Designing a nanobody against a phage distal tail protein

The target is a distal tail protein, or possibly one domain of it, from an unclassified tailed bacteriophage of the class Caudoviricetes. The site consists mostly of β-strands, with neighboring loops and a bit of helix. The binder is a 123-residue nanobody, numbered sequentially rather than by an antibody scheme. All structures and binding effects here are computed predictions, not experimental findings.

Target sequence: MKVTEPTDTINATAGATFAYNGEARLVHNAETIIDYTGWGIACHIRDHRGKLLSEVTCAWLDATRGLFTLTVAKADTVAWQPGRYYTDIQFTTPDGSVSVNTPPTTVIVRAGITHDV

Starting nanobody: QVQLQESGGGLVQAGGSLRLSCAASERPVSDYRVGWFRQAPGREREFLAQIAAGNDETYYAESVKDRTTISRDNAKNTVYLEMNNLNADDTGIYFCAASRDFYIGKEEKFKYWGQGTQVTVSS

Computed backbone of the complex, before any changes:
């Protein structure tokens, strides 16, 4: 079985806010979808065995332009163990009939050096 | 895990209004999309309204959009549902629910649920 190699790596610090913005550009019937009004978003971070590290808060910043945010508050990331994890984003059509996952991305979690006393 | 508790139900006269509260604890309510649902006796649970995590965008079921408002007060960690011009068909148990994903409605995608509050509309 071949492990999918991610094209991007995200570096994260346990105890720091995990926050990323993105732009969706799925292609369907040779057309690029720009307007994601009504589309669903889900995002999980898991280790190589599939154990959940975190559910990620997903929101459209501007669905008409495919702009979205992914966040995990520092109160939740403080419990993250340093290590190598994987994530993807699942987009789902408004009627729920089709889901598309992005290629997996590696998430490297490191311990913080600066932290609350 | 976020915990949710509804309040504000009770007996309301037809033509009146309701204002329900969904108080969140353990986590900031703004980290989640929050939806309101209701279930009339013998019927399936019905989506009413939703407010998004972060940006406060709101979504309403077509059947109630003209008389319903959802809002969030971060200082009180509470989401509100206001509905006007009530009638007997509005009788039921009202639930709030939360999830970190984003969908519009989709009851099966909500992970955290309150216990519900009864609303009874009399003529």
């Amino acid at each position: 079985m071949k492990v999918t190699e991610p094209t991007d790596t995200i570096n994260a610090t346990a105890g720091a806010t995990f926050a990323y913005n993105g732009e969706a550009r799925l292609v369907h019937n040779a057309e690029t979808i720009i307007d994601y009004t009504g589309w669903g978003i889900a995002c999980h971070i898991r280790d190589h065995r599939g154990k959940l590290l975190s559910e990620v808060t997903c929101a459209w910043l501007d669905a008409t332009r495919g702009l979205f945010t992914l966040t995990v508050a520092k109160a939740d990331t403080v419990a993250w163990q340093p290590g190598r994890y994987y994530t993807d984003i699942q987009f789902t059509t408004p009627d729920g009939s089709v889901s598309v996952n992005t290629p997996p991305t590696t998430v490297i979690v490191r311990a913080g050096i600066t932290h609350d006393v | 895990q976020v915990q949710l508790q509804e309040s504000g139900g009770g007996l309301v006269q037809a033509g009146g209004s309701l204002r329900l509260s969904c108080a969140a604890s353990e986590r900031p309510v703004s980290d989640y999309r929050v939806g309101w649902f209701r279930q009339a006796p013998g019927r399936e649970r019905e989506f009413l309204a939703q407010i998004a995590a972060g940006n406060d965008e709101t979504y309403y079921a077509e059947s109630v959009k003209d008389r319903t408002t959802i809002s969030r007060d971060n200082a009180k960690n509470t989401v509100y549902l206001e509905m006007n011009n009530l009638n007997a068909d509005d009788t039921g148990i009202y639930f709030c629910a939360a999830s970190r994903d984003f969908y519009i409605g989709k009851e099966e995608k909500f992970k955290y649920w309150g216990q519900g509050t009864q609303v009874t509309v009399s003529s």

At the outset, the binder's CDR3 loop pairs backbone to backbone with the target, Arg100 with Cys58 and Phe102 with Ile41. Binder Arg27 and Arg100 form salt bridges with target Asp76, and binder Lys111 forms one with target Glu55. Each variant is built on, and compared with, the best design so far, which I call the template.

1. If I had to sum up the prediction for D101M/K111R in a word, it'd be worse. Both replacements are in CDR3. Met101 rests against target Ala42 as the aspartate did, and Arg111 keeps the salt bridge to target Glu55 while adding some packing. The contacts don't explain the loss, and this pair alone can't tell us which replacement is responsible.

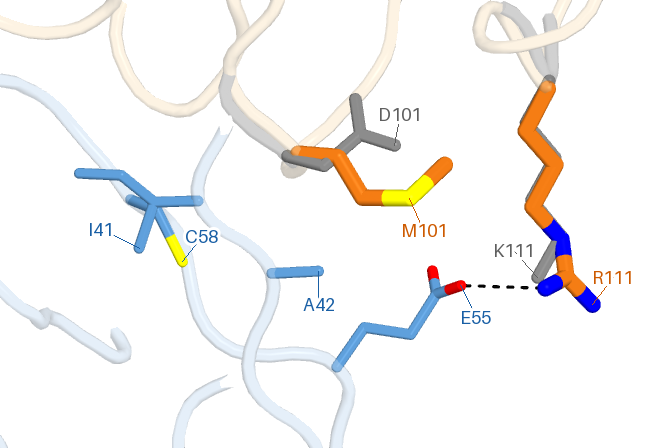
D101M/K111R near target Ala42 and Glu55, with old side chains gray, new ones orange and target residues blue. Only one of the repeated predictions is pictured each time, with dashes for its possible hydrogen bonds; the text counts only contacts that most of the models share.

2. With N55G, the binder is predicted to bind much less tightly. Asn55, in CDR2, only grazes target Trp60, yet the variant has no reliable modelled placement. So faint a contact hardly accounts for that. Perhaps glycine makes the loop too flexible.

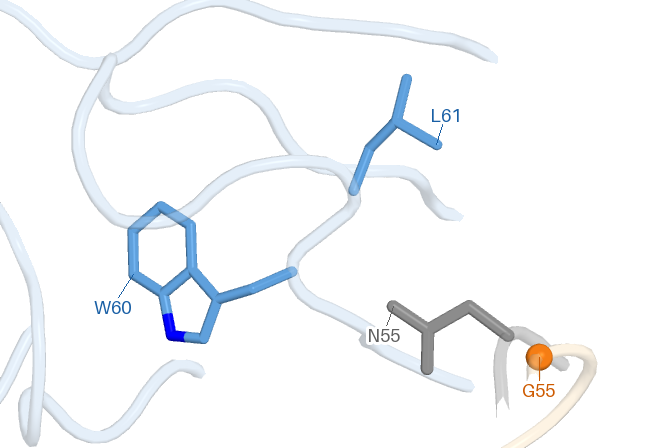
N55G beside target Trp60 and Leu61.

3. The F102I variant's predicted affinity is far lower than the template's. In CDR3, Phe102 lays its ring against target Trp60 while its backbone bonds to target Ile41. With isoleucine, no convincing complex emerges. Losing the ring probably hurts, and a side chain that branches so near the backbone may also disturb the pairing.

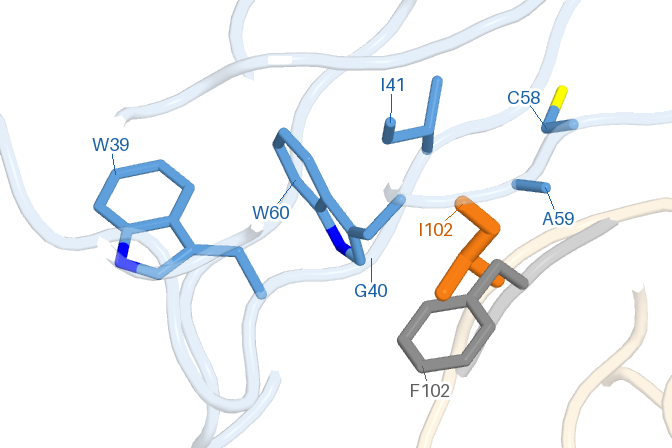
F102I with target Ile41, Trp60 and their neighbors.

4. Bearing I104P/K109Y, the binder is expected to bind far less strongly. Neither CDR3 residue does much directly: Ile104 brushes target Gly38, and Lys109 has no consistent partner. Still, the variant can't be placed with confidence. Proline might distort the loop, though the tyrosine could also be at fault.

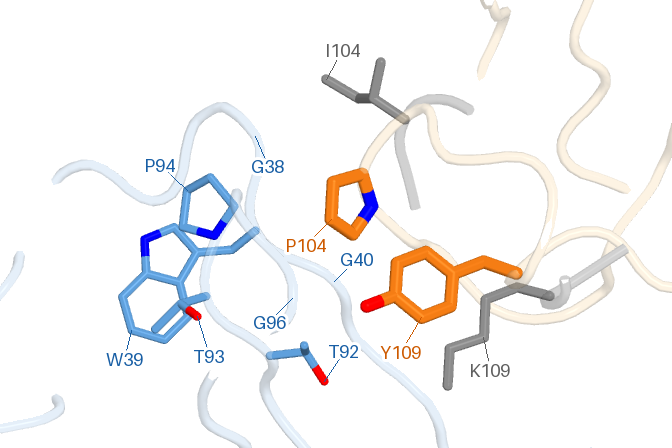
I104P/K109Y with target residues including Gly38, Trp39 and Thr92.

5. For predicted binding, R33Q is beneficial. Arg33, in CDR1, has no lasting target contact, whereas the shorter, neutral glutamine hydrogen-bonds to the backbone of target Cys58. CDR3 also gains packing, with Arg100 against target Thr57, Phe102 against Ile41 and Tyr103 against Ala42. Glutamine seems to let the binder settle closer, and this variant becomes the template.

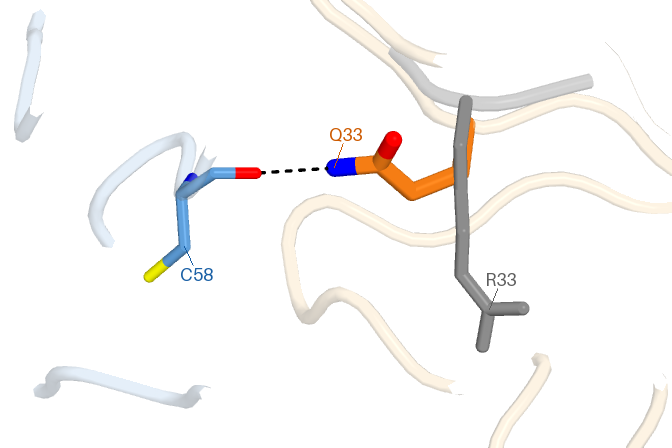
R33Q next to target Cys58.

6. In a word, the prediction for K111R alone is neutral. Arginine keeps lysine's salt bridge to target Glu55, and its extra packing brings no evident gain, so Lys111 stays. This points to D101M as the likelier problem in variant 1, although the template has changed since then.

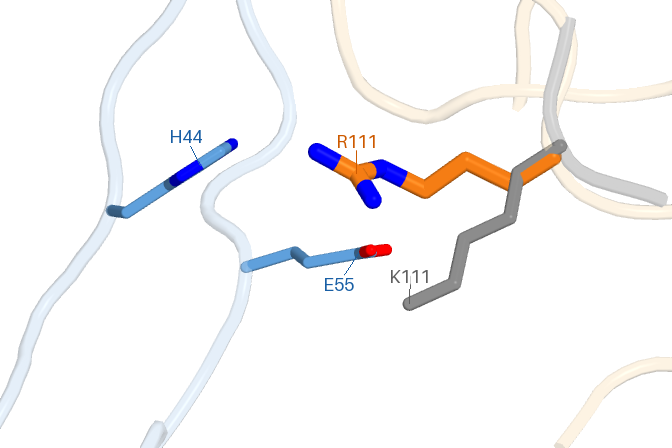
K111R with target His44 and Glu55.

7. With Q33Y, the modelled binding is much weaker. The template's Gln33 bonds to the backbone of target Cys58, but the tyrosine variant finds no dependable binding position. Its long, rigid side chain may be too big to fit against this strand.

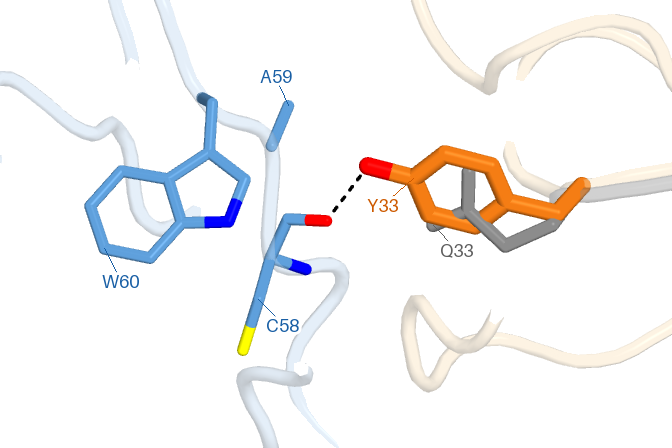
Q33Y beside target Cys58, Ala59 and Trp60.

8. Compared with the template, P28S/R100K has a higher predicted affinity. Position 28, in CDR1, makes no regular target contact as either proline or serine. Lys100 preserves arginine's packing along target Glu55, Val56 and Thr57, its backbone pairing with Cys58 and its salt bridge to Asp76, but gives up a hydrogen bond to Thr57. The contacts offer no reason for the gain, so neither replacement can claim it. Both carry forward.

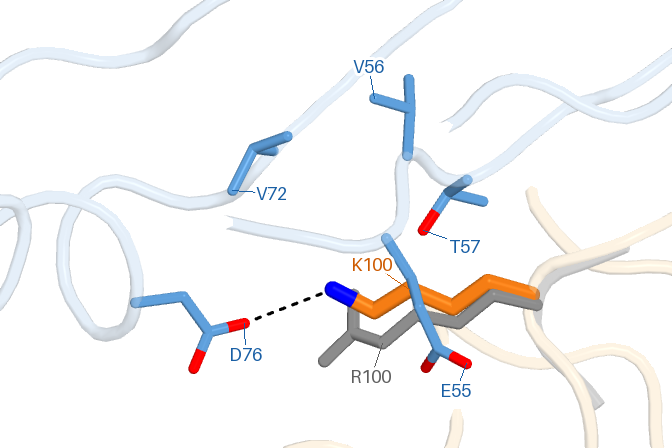
R100K with target Glu55, Val56, Thr57 and Asp76.

9. Bearing G54V/D101S, the binder is predicted to bind more strongly. In CDR2, valine creates packing against target Ala59 and Thr69 where glycine had no steady contact. Ser101 stays against target Ala42 but loses the hydrogen bond that Asp101 makes to target His44 in the template. Binder Arg27 also gains packing on target Asp76, and binder Asp31 no longer sits close to that like charge. Added nonpolar contact and less repulsion could both help, and the pair enters the template together.

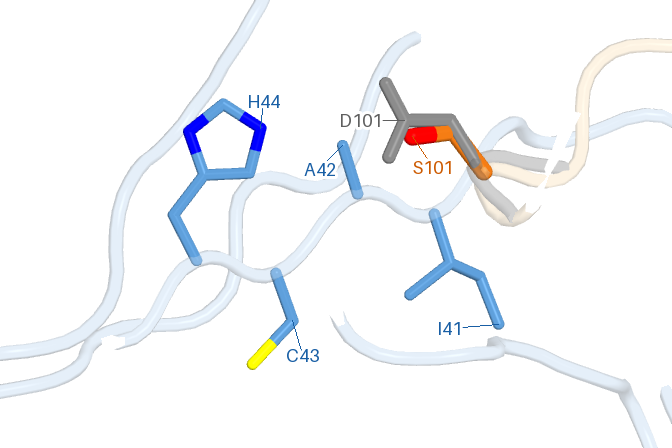
D101S with target Ile41, Ala42, Cys43 and His44.

10. For computed binding, Y103R is neutral. Tyr103 covers target Gly40, Ala42 and Thr92. Arginine keeps Gly40 and Thr92 but lets go of Ala42, while binder Phe102 picks up target Trp39. A long side chain can apparently stand in for the ring here, but the template keeps its tyrosine.

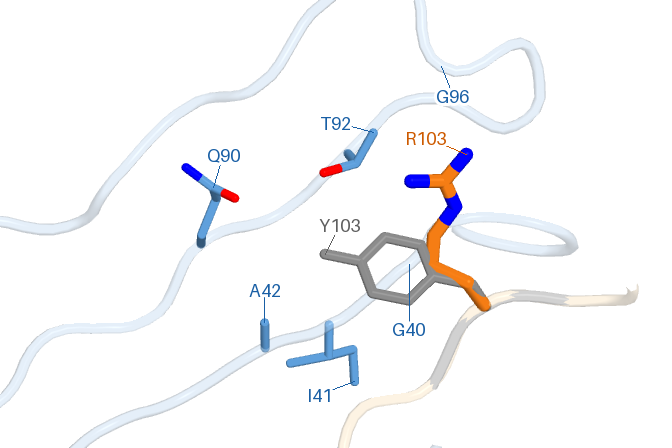
Y103R with target residues including Gly40, Ala42 and Thr92.

11. My one-word summary of the S101L prediction is worse. Leucine touches target Ala42 just as serine does, and its extra bulk finds no new partner. Taken with the methionine in variant 1, this suggests there is little room for a large nonpolar side chain between the two positions that pair with the target's backbone.

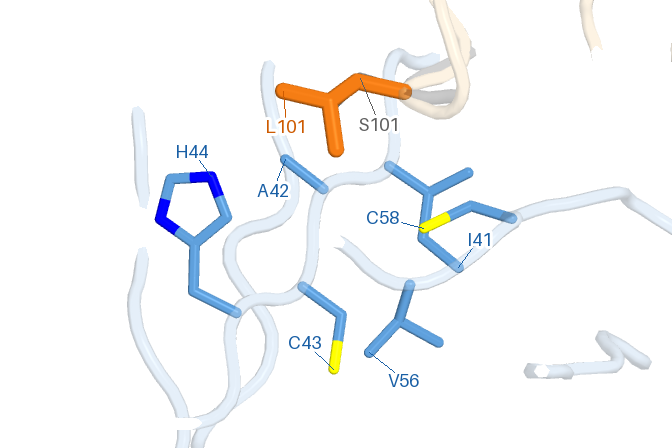
S101L among target residues including Ala42, Val56 and Cys58.

12. With F102G/Y103F, the binder appears in the model to bind less tightly. Gly102 retains the backbone bond to target Ile41 but has no ring to offer Trp60. Phe103 holds target Gly40 and Thr92 and loses Ala42. Binder Lys106 gains a hydrogen bond to the backbone of target Pro94, evidently too little to compensate. Since variant 10 tolerated losing the Ala42 contact, I suspect the missing ring at 102.

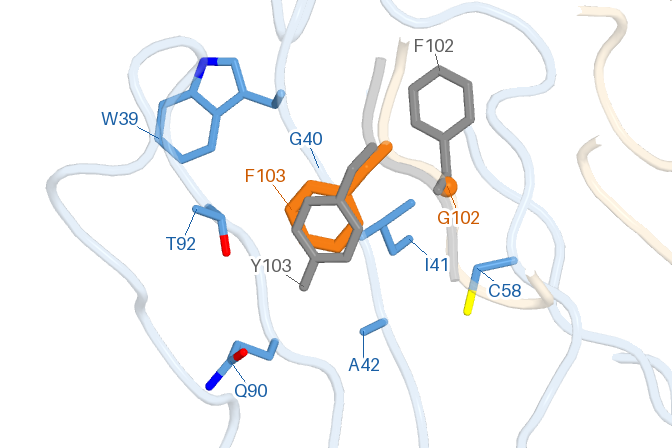
F102G/Y103F with target residues including Gly40, Ile41, Ala42 and Thr92.

13. The expected affinity of S101P/Y112D is about the same as the template's. Proline maintains the contact with target Ala42, consistent with a preference for compact residues at 101. At the end of CDR3, Asp112 loses tyrosine's hydrogen bond to target Glu55 with no net cost to the variant. Neither replacement is kept.

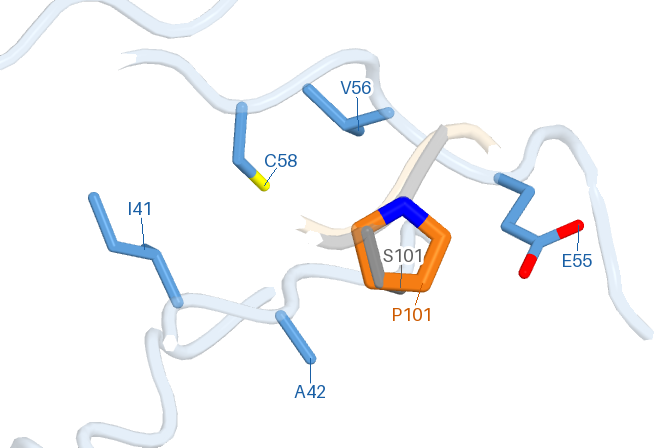
S101P with target residues including Ile41, Ala42 and Val56.

14. Bearing K100W/K106M, the binder is modelled as binding far less strongly. Tryptophan keeps the packing along target Glu55 to Thr57 and the backbone pairing with Cys58, but the salt bridge to Asp76 disappears. Met106 only skims the target loop around Pro94, much as lysine did, and binder Phe102 gains contact with target Trp39. Leaving Asp76 without a polar partner at 100 is a plausible cause, though the two replacements aren't tested separately.

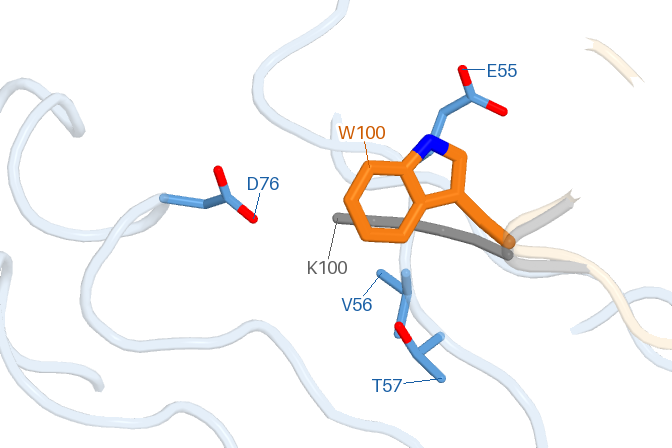
K100W with target Glu55, Val56, Thr57 and Asp76.

15. For predicted binding, N55F/K100Y is neutral. Phe55 trades the template's hydrogen bond to the backbone of target Trp60 for packing against Ala59, Trp60, Leu61 and Thr69. Tyr100 keeps lysine's strand contacts and reaches target Asp76 with a hydrogen bond in place of the salt bridge. Meanwhile, binder Arg27 loses its packing on Asp76, and binder Val54 loses Thr69. Gains and losses may cancel, and the template stands.

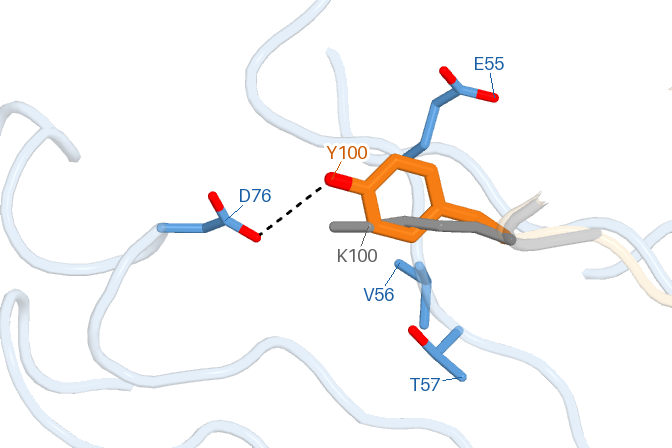
K100Y with target Glu55, Val56, Thr57 and Asp76.

16. Summed up in a word, Y112L is predicted to be neutral. Leucine can't make tyrosine's hydrogen bond to target Glu55. The binder's Lys111 salt bridge to Glu55 goes too, as does Arg27's packing on target Asp76. These polar links to Glu55 seem to contribute little, perhaps because water competes for them. Tyr112 stays.

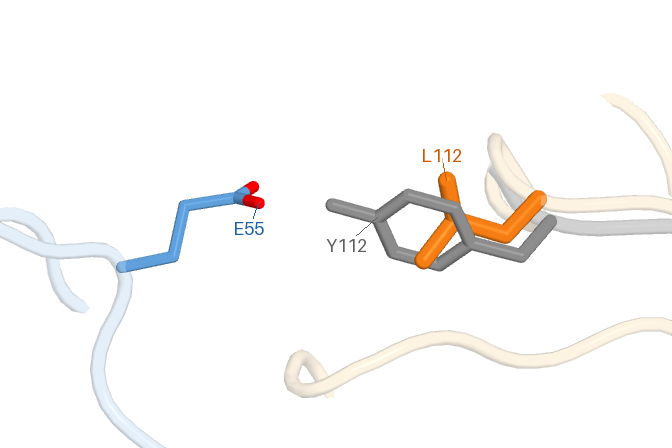
Y112L near target Glu55.

17. With Q33H, the binder is expected to bind about as tightly. Histidine preserves glutamine's hydrogen bond to the backbone of target Cys58 and adds contact with Ala59. A small polar ring apparently fits where tyrosine did not, but it offers no clear advantage, so Gln33 remains.

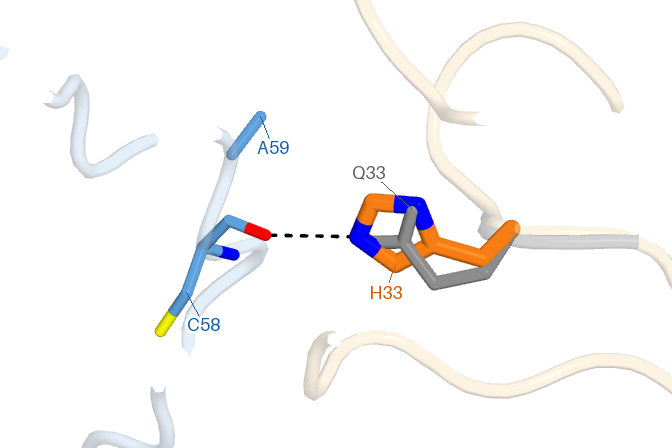
Q33H beside target Cys58 and Ala59.

The best design overall is variant 9, which carries P28S/R33Q/G54V/R100K/D101S. It is predicted to bind far better than the starting nanobody, and its interface is modelled with confidence.

Final nanobody: QVQLQESGGGLVQAGGSLRLSCAASERSVSDYQVGWFRQAPGREREFLAQIAAVNDETYYAESVKDRTTISRDNAKNTVYLEMNNLNADDTGIYFCAASKSFYIGKEEKFKYWGQGTQVTVSS

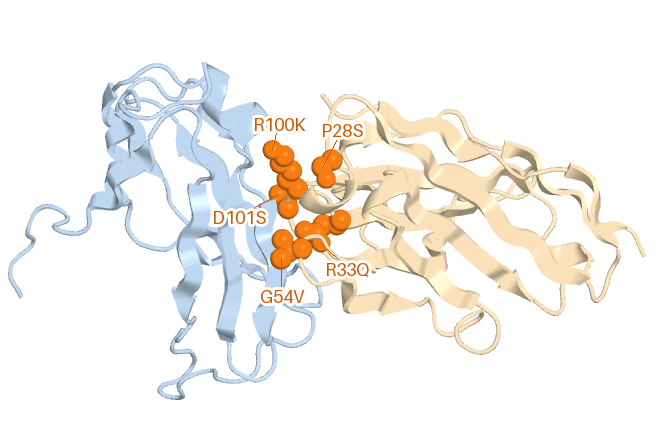
The final complex, with the target pale blue, the binder pale orange and side chains that differ from the start as orange spheres.

What does this target want? The predictions favor a CDR3 that pairs its backbone with target Cys58 and Ile41 through binder positions 100 and 102. Position 100 does best with a side chain that lies along the strand and offers Asp76 a polar partner, as lysine does. The models prefer a compact residue at 101 and phenylalanine at 102, against target Trp60. At 103, either tyrosine or arginine can cover target Gly40 and Thr92.

Outside CDR3, the predictions favor a medium-sized hydrogen-bonding residue at 33, glutamine or histidine, to meet the backbone of target Cys58. Valine at 54, against target Ala59 and Thr69, belongs to a favorable pair, and binder Arg27 supplies another salt bridge to Asp76. Positions 111 and 112, facing target Glu55, look more forgiving.

The models argue against tyrosine at 33, glycine at 55, large nonpolar residues at 101 and removal of the ring at 102. Tryptophan at 100 and proline at 104 also deserve caution, though each appears only within an unfavorable pair.